Editing a nanobody against a Photobacterium orphan protein

The starting design is a nanobody that sits against helices of an orphan protein from Photobacterium, touching them with all three of its CDR loops. All structures and outcomes here are computed predictions, untested by experiment.

Target sequence: MYKLLYMFLIISFPSFSLSMNNSLDKVKLLKVKQEYENQIHQCQLLENRKLKPINDPWLNTLPLERKKIILNELNNTALQRCVIKKEKDFTYKLMDYTAKTGDKLFLNSWLIFQSALYGESDNLLLTENEQENINRLTALPKYYYPFNIKSVT

Starting nanobody: QVQLVESGGGSVQAGGSLRLSCAASGRTSRIYAMAWFRQAPGKERENVAVIENLGGSTYYAESVKGRFTISRDNAKNTVYLQMNSLKPEDTAVYYCAADTLVTTGGKLNEDDLYWGQGTQVTVSS

Co-folded model of the target and the binder:
């Protein structure tokens, strides 16, 4: 038994070495994941930032419920901008990890996270005029960082 | 807003198994972790298990380690609690929770969670 098991361990040396390398690669990915998650947390804290009510002529033409939807989209854009540098670092390391190890667990969970985000964005059914005004508004200093939507409605 | 609907509760004999389900809907793109809590009569609500969305890391209360398994079906936006080797002391209302704030170490601030309505689990001797 042990002699045969010892021979299998020697024969499977590449498998053992690959398993050890996967553990180290996972630790590296988890470090970058933690940095990304820390940035998300910091960006979420900015959602407590209260702004004075906004006096934008175009926003004031919208029904209240549509105005809330547009303001939520502005905040989501600010959140994405706030995290993008760390997100790029994480997604780069994620692809590198997946390619080296063949472990798809993190990639699959990332794709589902992103699919939910894109589906919610598509369901807004933004018109060209709305998109043009969102592009204008998201560039303004007061909407550049995440904010409390209730504070501006 | 996030809505959570639990199912799968019921009565079972000690040593038996149950599988709880929790379906999430609404703004699921902002859910970073899901969890199961339980509250037995006369006791404080306690965290039973947590699963992180990204990477699927899991955390368990010591009282359920090795017996309970939290998992996620990504295609259905559904989280499960597989409860094996059930004991009478597992009798409680089980609540699903969703955390839209990123936190670390599987620790959740209960004041910031979205909650389901709960499902009863009764384990008889």
């Amino acid at each position: 038994m042990y002699k045969l098991l010892y021979m299998f361990l020697i024969i499977s040396f590449p498998s053992f070495s690959l398993s050890m390398n996967n553990s180290l690669d996972k630790v590296k990915l988890l470090k970058v994941k933690q940095e990304y998650e820390n940035q998300i947390h910091q960006c979420q804290l900015l959602e407590n930032r209260k702004l004075k009510p906004i006096n934008d002529p175009w926003l004031n033409t919208l029904p209240l419920e549509r105005k809330k939807i547009i303001l939520n989209e502005l905040n989501n854009t600010a959140l994405q901008r706030c995290v993008i540098k760390k997100e790029k670092d994480f997604t780069y390391k994620l692809m590198d990890y997946t390619a080296k190890t063949g472990d798809k667990l993190f990639l699959n969970s990332w794709l589902i996270f992103q699919s939910a985000l894109y589906g919610e964005s598509d369901n807004l059914l933004l018109t060209e005029n709305e998109q043009e005004n969102i592009n204008r508004l998201t560039a303004l200093p007061k909407y550049y960082y995440p904010f409390n939507i209730k504070s501006v409605t | 807003q996030v809505q959570l609907v639990e199912s799968g509760g019921g009565s079972v004999q000690a040593g038996g198994s149950l599988r709880l389900s929790c379906a999430a809907s609404g703004r699921t793109s902002r859910i970073y972790a899901m969890a199961w809590f339980r509250q037995a009569p006369g006791k404080e609500r306690e965290n039973v298990a947590v699963i992180e969305n990204l990477g699927g890391s899991t955390y368990y209360a010591e009282s359920v380690k090795g017996r309970f398994t939290i998992s996620r079906d990504n295609a259905k936006n559904t989280v499960y609690l597989q409860m094996n080797s059930l004991k009478p002391e597992d009798t409680a209302v089980y609540y699903c929770a969703a955390d839209t704030l990123v936190t670390t170490g599987g620790k959740l601030n209960e004041d910031d969670l979205y909650w389901g309505q709960g499902t009863q689990v009764t384990v008889s001797s």

Numbering runs sequentially along each chain, without an antibody scheme. In CDR1, the binder's R27 hydrogen-bonds to target N72 and N76, its T28 and S29 to target E120, and its R30 forms a salt bridge with target E47. In CDR2, the binder's E52 pairs with target K33, and its L54 lies against K33, F90, S109 and W110. In CDR3, the binder's V102 rests on target E37 and I40. Each trial edits the best design so far, called the template, and is compared with it. Edited residues always belong to the binder.

Problem 1. Do L54->F and G55->E, in CDR2, reduce the binder's affinity for the target?

Solution. Yes, predicted affinity falls sharply. In the template, L54 sits by the target's aromatic F90 and W110, and the G55 backbone hydrogen-bonds to target S109. The variant cannot be placed reliably, so its contacts are unknown. A larger ring or a charge beside this oily patch could be responsible.

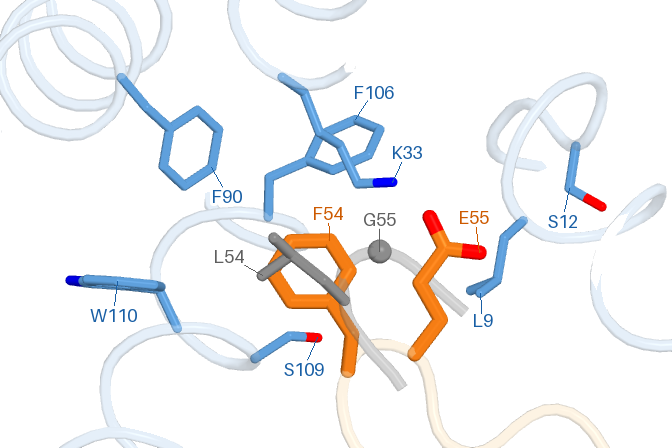
L54->F and G55->E near target K33, F90, S109 and W110, with old side chains gray, new ones orange and target residues blue. Dashes in these pictures mark polar contacts in a single prediction; the description keeps to bonds found in a majority of the models.

Problem 2. Should we expect R30->L in CDR1 and V102->T in CDR3 to boost binding?

Solution. No, expect a steep decline. Leucine cannot keep R30's salt bridge to target E47, and threonine puts a hydroxyl where valine meets target E37 and I40. Either might hurt, but no dependable pose emerges to show how.

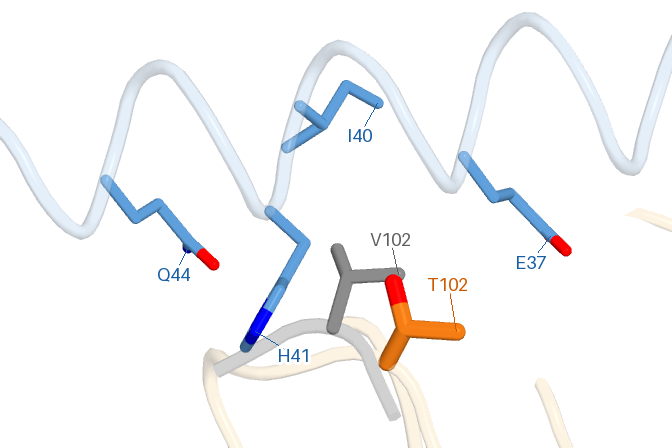
V102->T laid onto the template's pose, with target E37, I40, H41 and Q44.

Problem 3. Will L54->I and S57->L, in CDR2, let the binder engage the target more strongly?

Solution. Yes, more strongly, by prediction. I54 keeps target K33, F90 and W110 and exchanges S109 for F113. S57 had no lasting contact, whereas L57 brushes target L30 and K33. The binder's R27 also gains a salt bridge to target E120. A better hydrophobic fit is plausible, though the edits cannot be credited separately. Both enter the template.

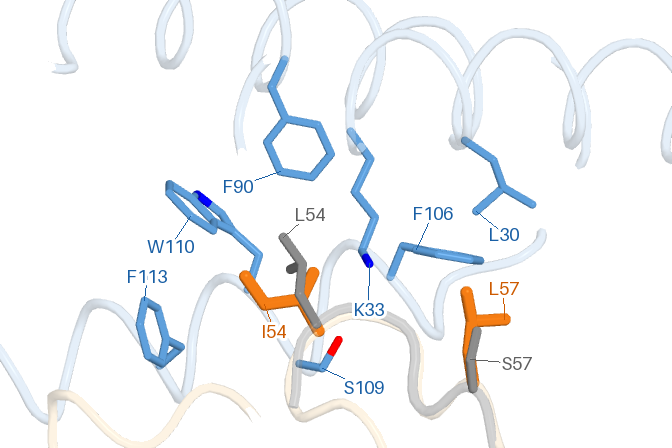
L54->I and S57->L among target L30, K33, F90, W110 and F113.

Problem 4. What happens to binding with L57->P in CDR2 and T104->E in CDR3?

Solution. It likely goes down. Proline gives up the light contact with target L30 and K33, and E104 only grazes target H41, where threonine rested on Q34. The binder's N53 gains target F113, but I54 loses it and L101 leaves target Q44. These small losses may add up, and the template stays.

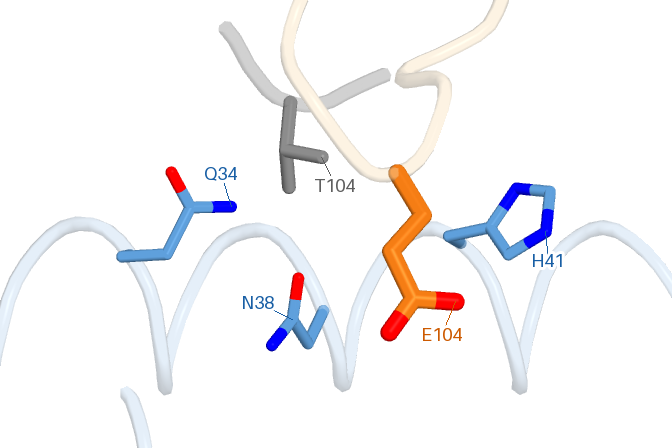
T104->E beside target Q34, N38 and H41.

Problem 5. Do S29->G in CDR1 and L101->V in CDR3 reduce affinity?

Solution. No, predicted affinity stays about the same. S29 lies against target A116, L117 and E120 and hydrogen-bonds to E120, while glycine only skims them. V101 likewise retains just a trace of leucine's contact with target Q44, and the binder's N53 gains target F113. Smaller residues seem tolerable here, but neither edit is kept.

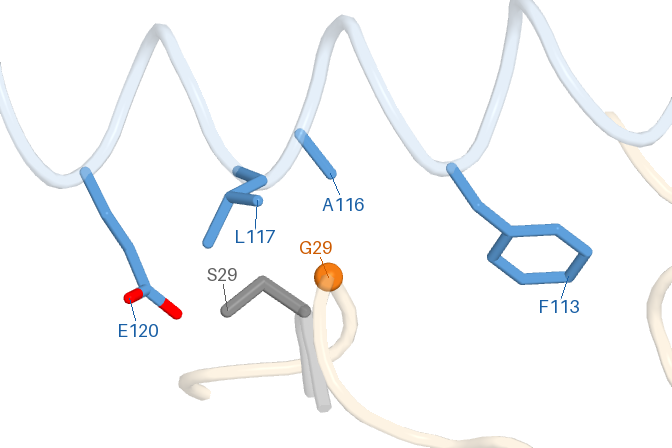
S29->G facing target F113, A116, L117 and E120.

Problem 6. Should we expect E52->R in CDR2 and V102->P in CDR3 to boost binding?

Solution. No, expect a large decline. E52 pairs with target K33 but also lies near the like-charged E37, so arginine could relieve one repulsion while creating another. Proline constrains a backbone that hydrogen-bonds to target H41 and Q44. These remain guesses, since the variant finds no convincing position.

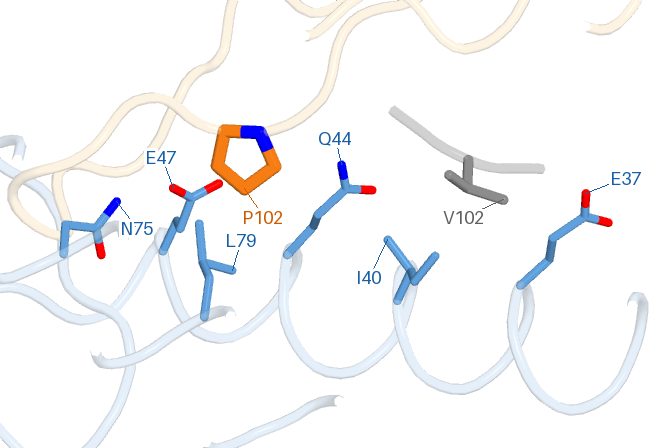
V102->P overlaid on the template's pose, near target E37, I40 and Q44.

Problem 7. Will I54->F in CDR2 and L101->R in CDR3 let the binder engage more strongly?

Solution. No, the prediction is far weaker binding. F54 keeps target K33, F90 and W110 and trades F113 for F106 and S109. R101 preserves the contact with target Q44, hydrogen-bonds to its backbone and adds a salt bridge to E47. These attractive contacts do not explain the drop, although both variants carrying F54 fare badly.

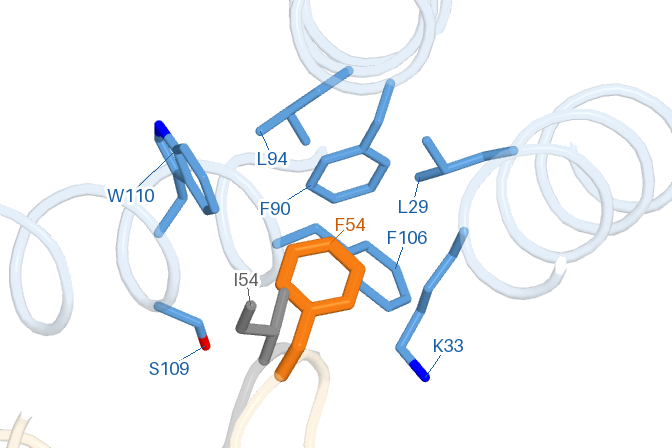
I54->F amid target K33, F90, F106, S109 and W110.

Problem 8. What happens to binding with T28->I in CDR1 and L101->G in CDR3?

Solution. It likely falls. I28 keeps the backbone hydrogen bond to target E120 and adds contact with A116, but G101 hardly reaches target Q44. The binder's V102 loses its bond to target H41, and I54 loses target F113. Glycine may loosen CDR3, though it is not tested alone.

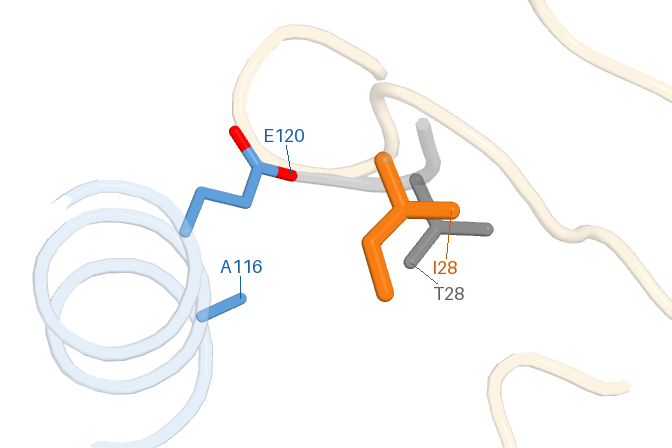
T28->I next to target A116 and E120.

Problem 9. Do L57->K in CDR2 and V102->T in CDR3 reduce affinity?

Solution. Yes, predicted affinity drops greatly, and the pose is too uncertain to read. Lysine brings a positive charge to a position near target K33, while threonine again adds polarity beside target I40. T102 now accompanies a large loss with two different partners, which casts suspicion on it without proving the case.

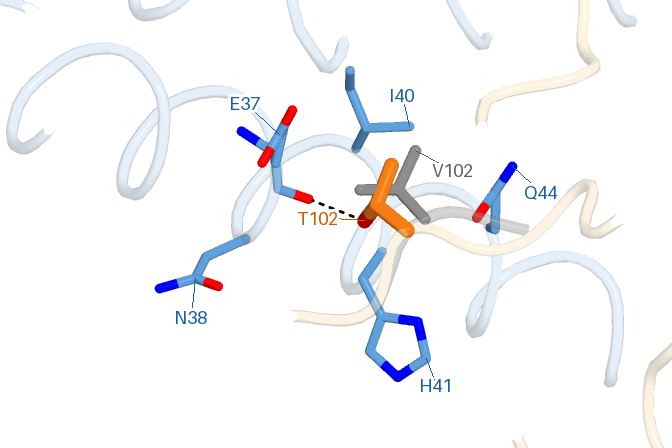
V102->T with target E37, N38, I40, H41 and Q44.

Problem 10. Should we expect A33->S in CDR1 and D112->Y in CDR3 to boost binding?

Solution. No, expect a severe decline. Neither position holds a contact with the target before or after. Yet the binder's T28 and S29 lose their backbone bonds to target E120, and I54 loses target F113. The effect is presumably indirect, perhaps through loop shape.

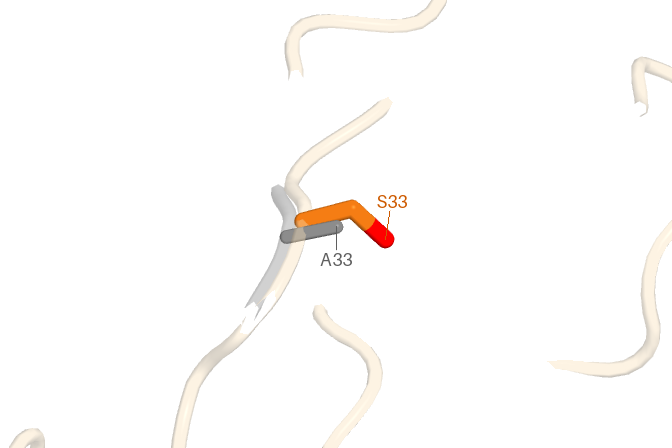
A33->S, with no target residue close enough to draw.

Problem 11. Will G26->R and S29->F, in CDR1, let the binder engage more strongly?

Solution. No, much less strongly, according to the prediction. G26 grazed target E120 and S29 hydrogen-bonded to it, but neither replacement keeps hold of the target. The binder's R27 and T28 also lose their bonds to E120, while R30 settles against target F113 and L117. The added bulk probably rearranges the loop.

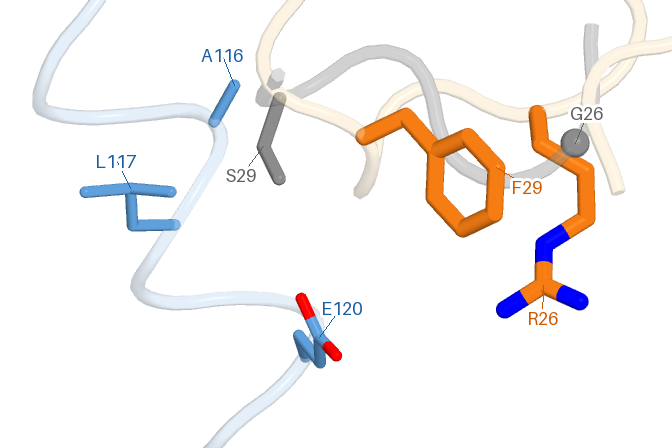
G26->R and S29->F near target A116, L117 and E120.

Problem 12. What happens to binding with I54->V and G55->R, in CDR2?

Solution. It likely plunges, with no trustworthy pose to inspect. Valine offers less surface than isoleucine to target F90, W110 and F113. Arginine, replacing the glycine bonded to target S109, brings a positive charge near target K33. Lost packing, repulsion or both could be at work.

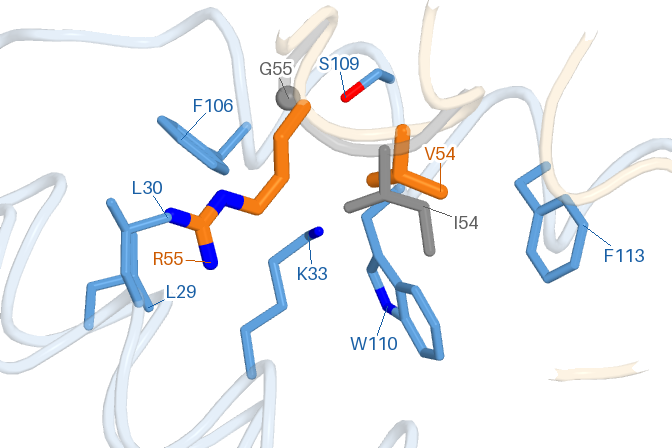
I54->V and G55->R laid onto the template's pose, with target K33, F106, S109, W110 and F113.

Problem 13. Do N53->D in CDR2 and T103->S in CDR3 reduce affinity?

Solution. Yes, by a large predicted margin. N53 lightly touches target S109 and F113, whereas D53 presses against F113, and position 103 stays out of contact. The whole binder shifts, and its T28 loses target E120 while S29 leaves target A116 and L117. A charge against an aromatic ring may be costly, despite new contacts elsewhere.

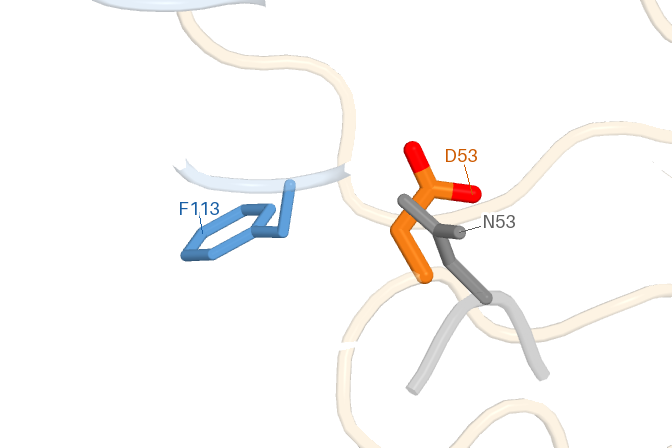
N53->D beside target F113.

Problem 14. Should we expect E52->Y and I54->Q, in CDR2, to boost binding?

Solution. No, expect a major decline. Tyrosine cannot form the salt bridge to target K33, and glutamine offers a polar amide to target F90, W110 and F113. Both look like poor chemical matches, but the variant's placement is too doubtful to confirm this.

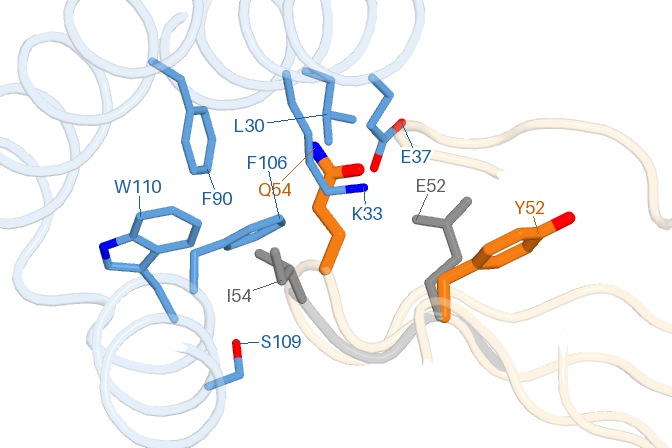
E52->Y and I54->Q superimposed on the template's pose, near target K33, E37, F90 and W110.

Problem 15. Will R27->M in CDR1 and L57->P in CDR2 let the binder engage more strongly?

Solution. No, binding is predicted to be far weaker, and no reliable pose is found. Methionine lacks the charged group with which R27 bonds to target N76 and E120, and proline replaces the leucine near target L30 and K33. The loss exceeds that of trial 4, which also carries P57, hinting that R27 matters.

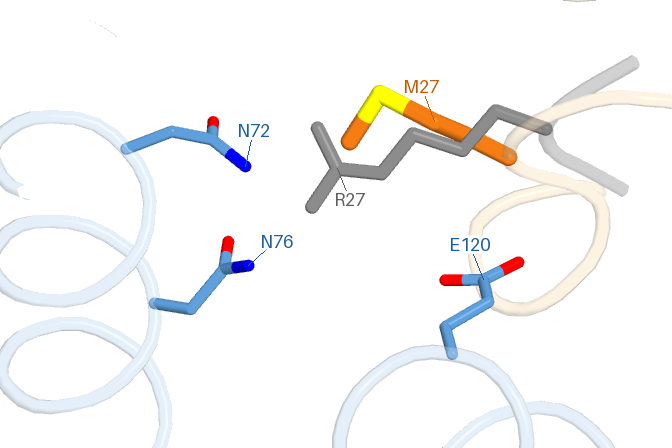
R27->M with target N72, N76 and E120.

Problem 16. What happens to binding with S29->V and R30->T, in CDR1?

Solution. It likely goes down a long way. V29 loses serine's hold on target A116, L117 and E120. R30 only brushes target N76, L79 and L117 in this template, while T30 lies against F113 and L117. The binder's R27 and T28 lose their bonds to target E120, and G55 its bond to target S109. As in trial 11, a larger hydrophobic residue at 29 may displace the loop.

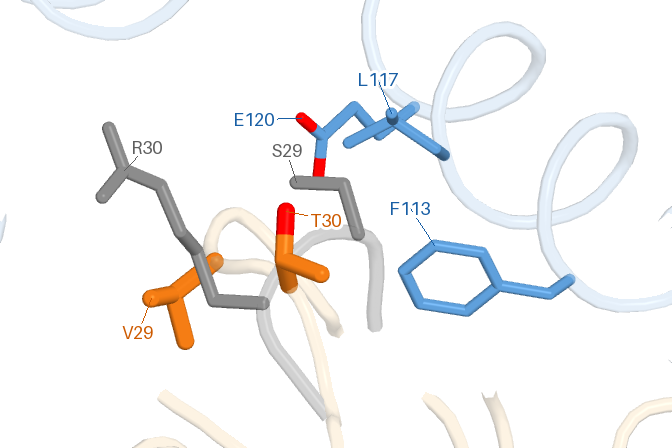
S29->V and R30->T, with the old binder laid onto the new pose, near target F113, L117 and E120.

Problem 17. Do E52->D and G55->L, in CDR2, reduce affinity?

Solution. No, they raise predicted affinity. The shorter D52 keeps the salt bridge to target K33 and remains near E37. L55 gives up glycine's bond to target S109 but nestles among L29, K33, F90, L94 and F106. The binder's I54 gains backbone bonds to target S109 and W110, and N53 gains F113, although L101 leaves target Q44. This largely hydrophobic pocket plausibly suits leucine better than the charged residues tried earlier, though D52 may share the credit. Both edits are kept.

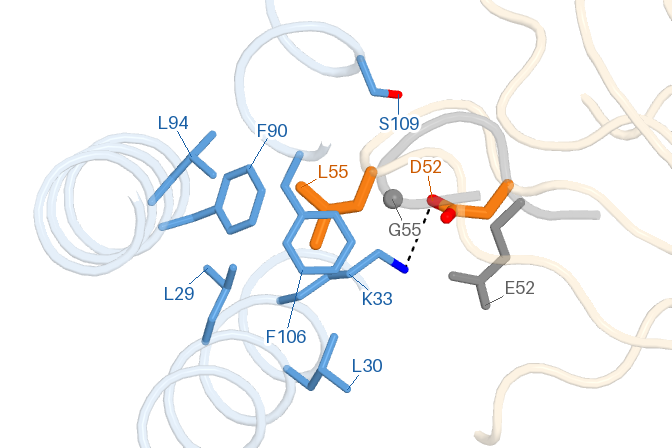
E52->D and G55->L with target L29, K33, F90, L94 and F106.

The design from trial 17 is the best overall. It carries E52->D, L54->I, G55->L and S57->L, all in CDR2, and is predicted to bind far better than the start, with a confidently modelled interface.

Final nanobody: QVQLVESGGGSVQAGGSLRLSCAASGRTSRIYAMAWFRQAPGKERENVAVIDNILGLTYYAESVKGRFTISRDNAKNTVYLQMNSLKPEDTAVYYCAADTLVTTGGKLNEDDLYWGQGTQVTVSS

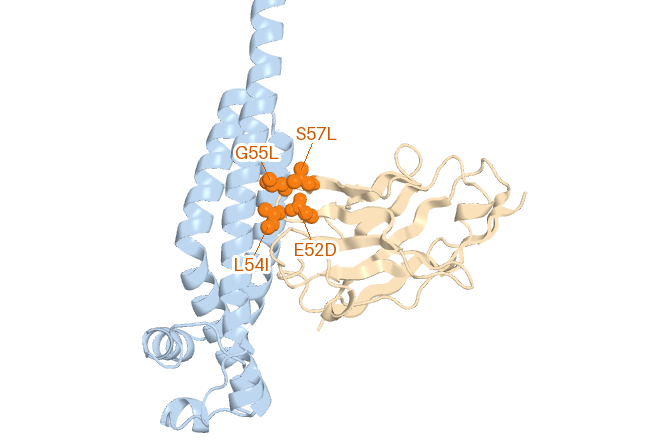
The final complex, with the target pale blue, the binder pale orange and side chains that differ from the start as orange spheres.

What does this target want from a binder? The predictions favor aliphatic side chains in CDR2: isoleucine at 54 against target F90, W110 and F113, leucine at 55 in the pocket around target L29, L94 and F106, and leucine at 57 against target K33 and F106. They favor an acid at 52 to pair with target K33, and a neutral asparagine at 53 beside target F113.

In the other loops, the predictions favor keeping the binder's R27 and R30, which finally bond to target N72 and E47, and a small residue at 29 beside target E120. V102 is worth keeping against target E37 and I40, with its backbone bonded to H41 and Q44. The binder's Y32, N74 and T100 also contact the target but are never varied.

The predictions disfavor charge at 55, an aromatic or polar residue at 54, larger hydrophobic residues at 29, proline at 57, and threonine or proline at 102. Because every trial pairs two edits, each of these preferences is an inference.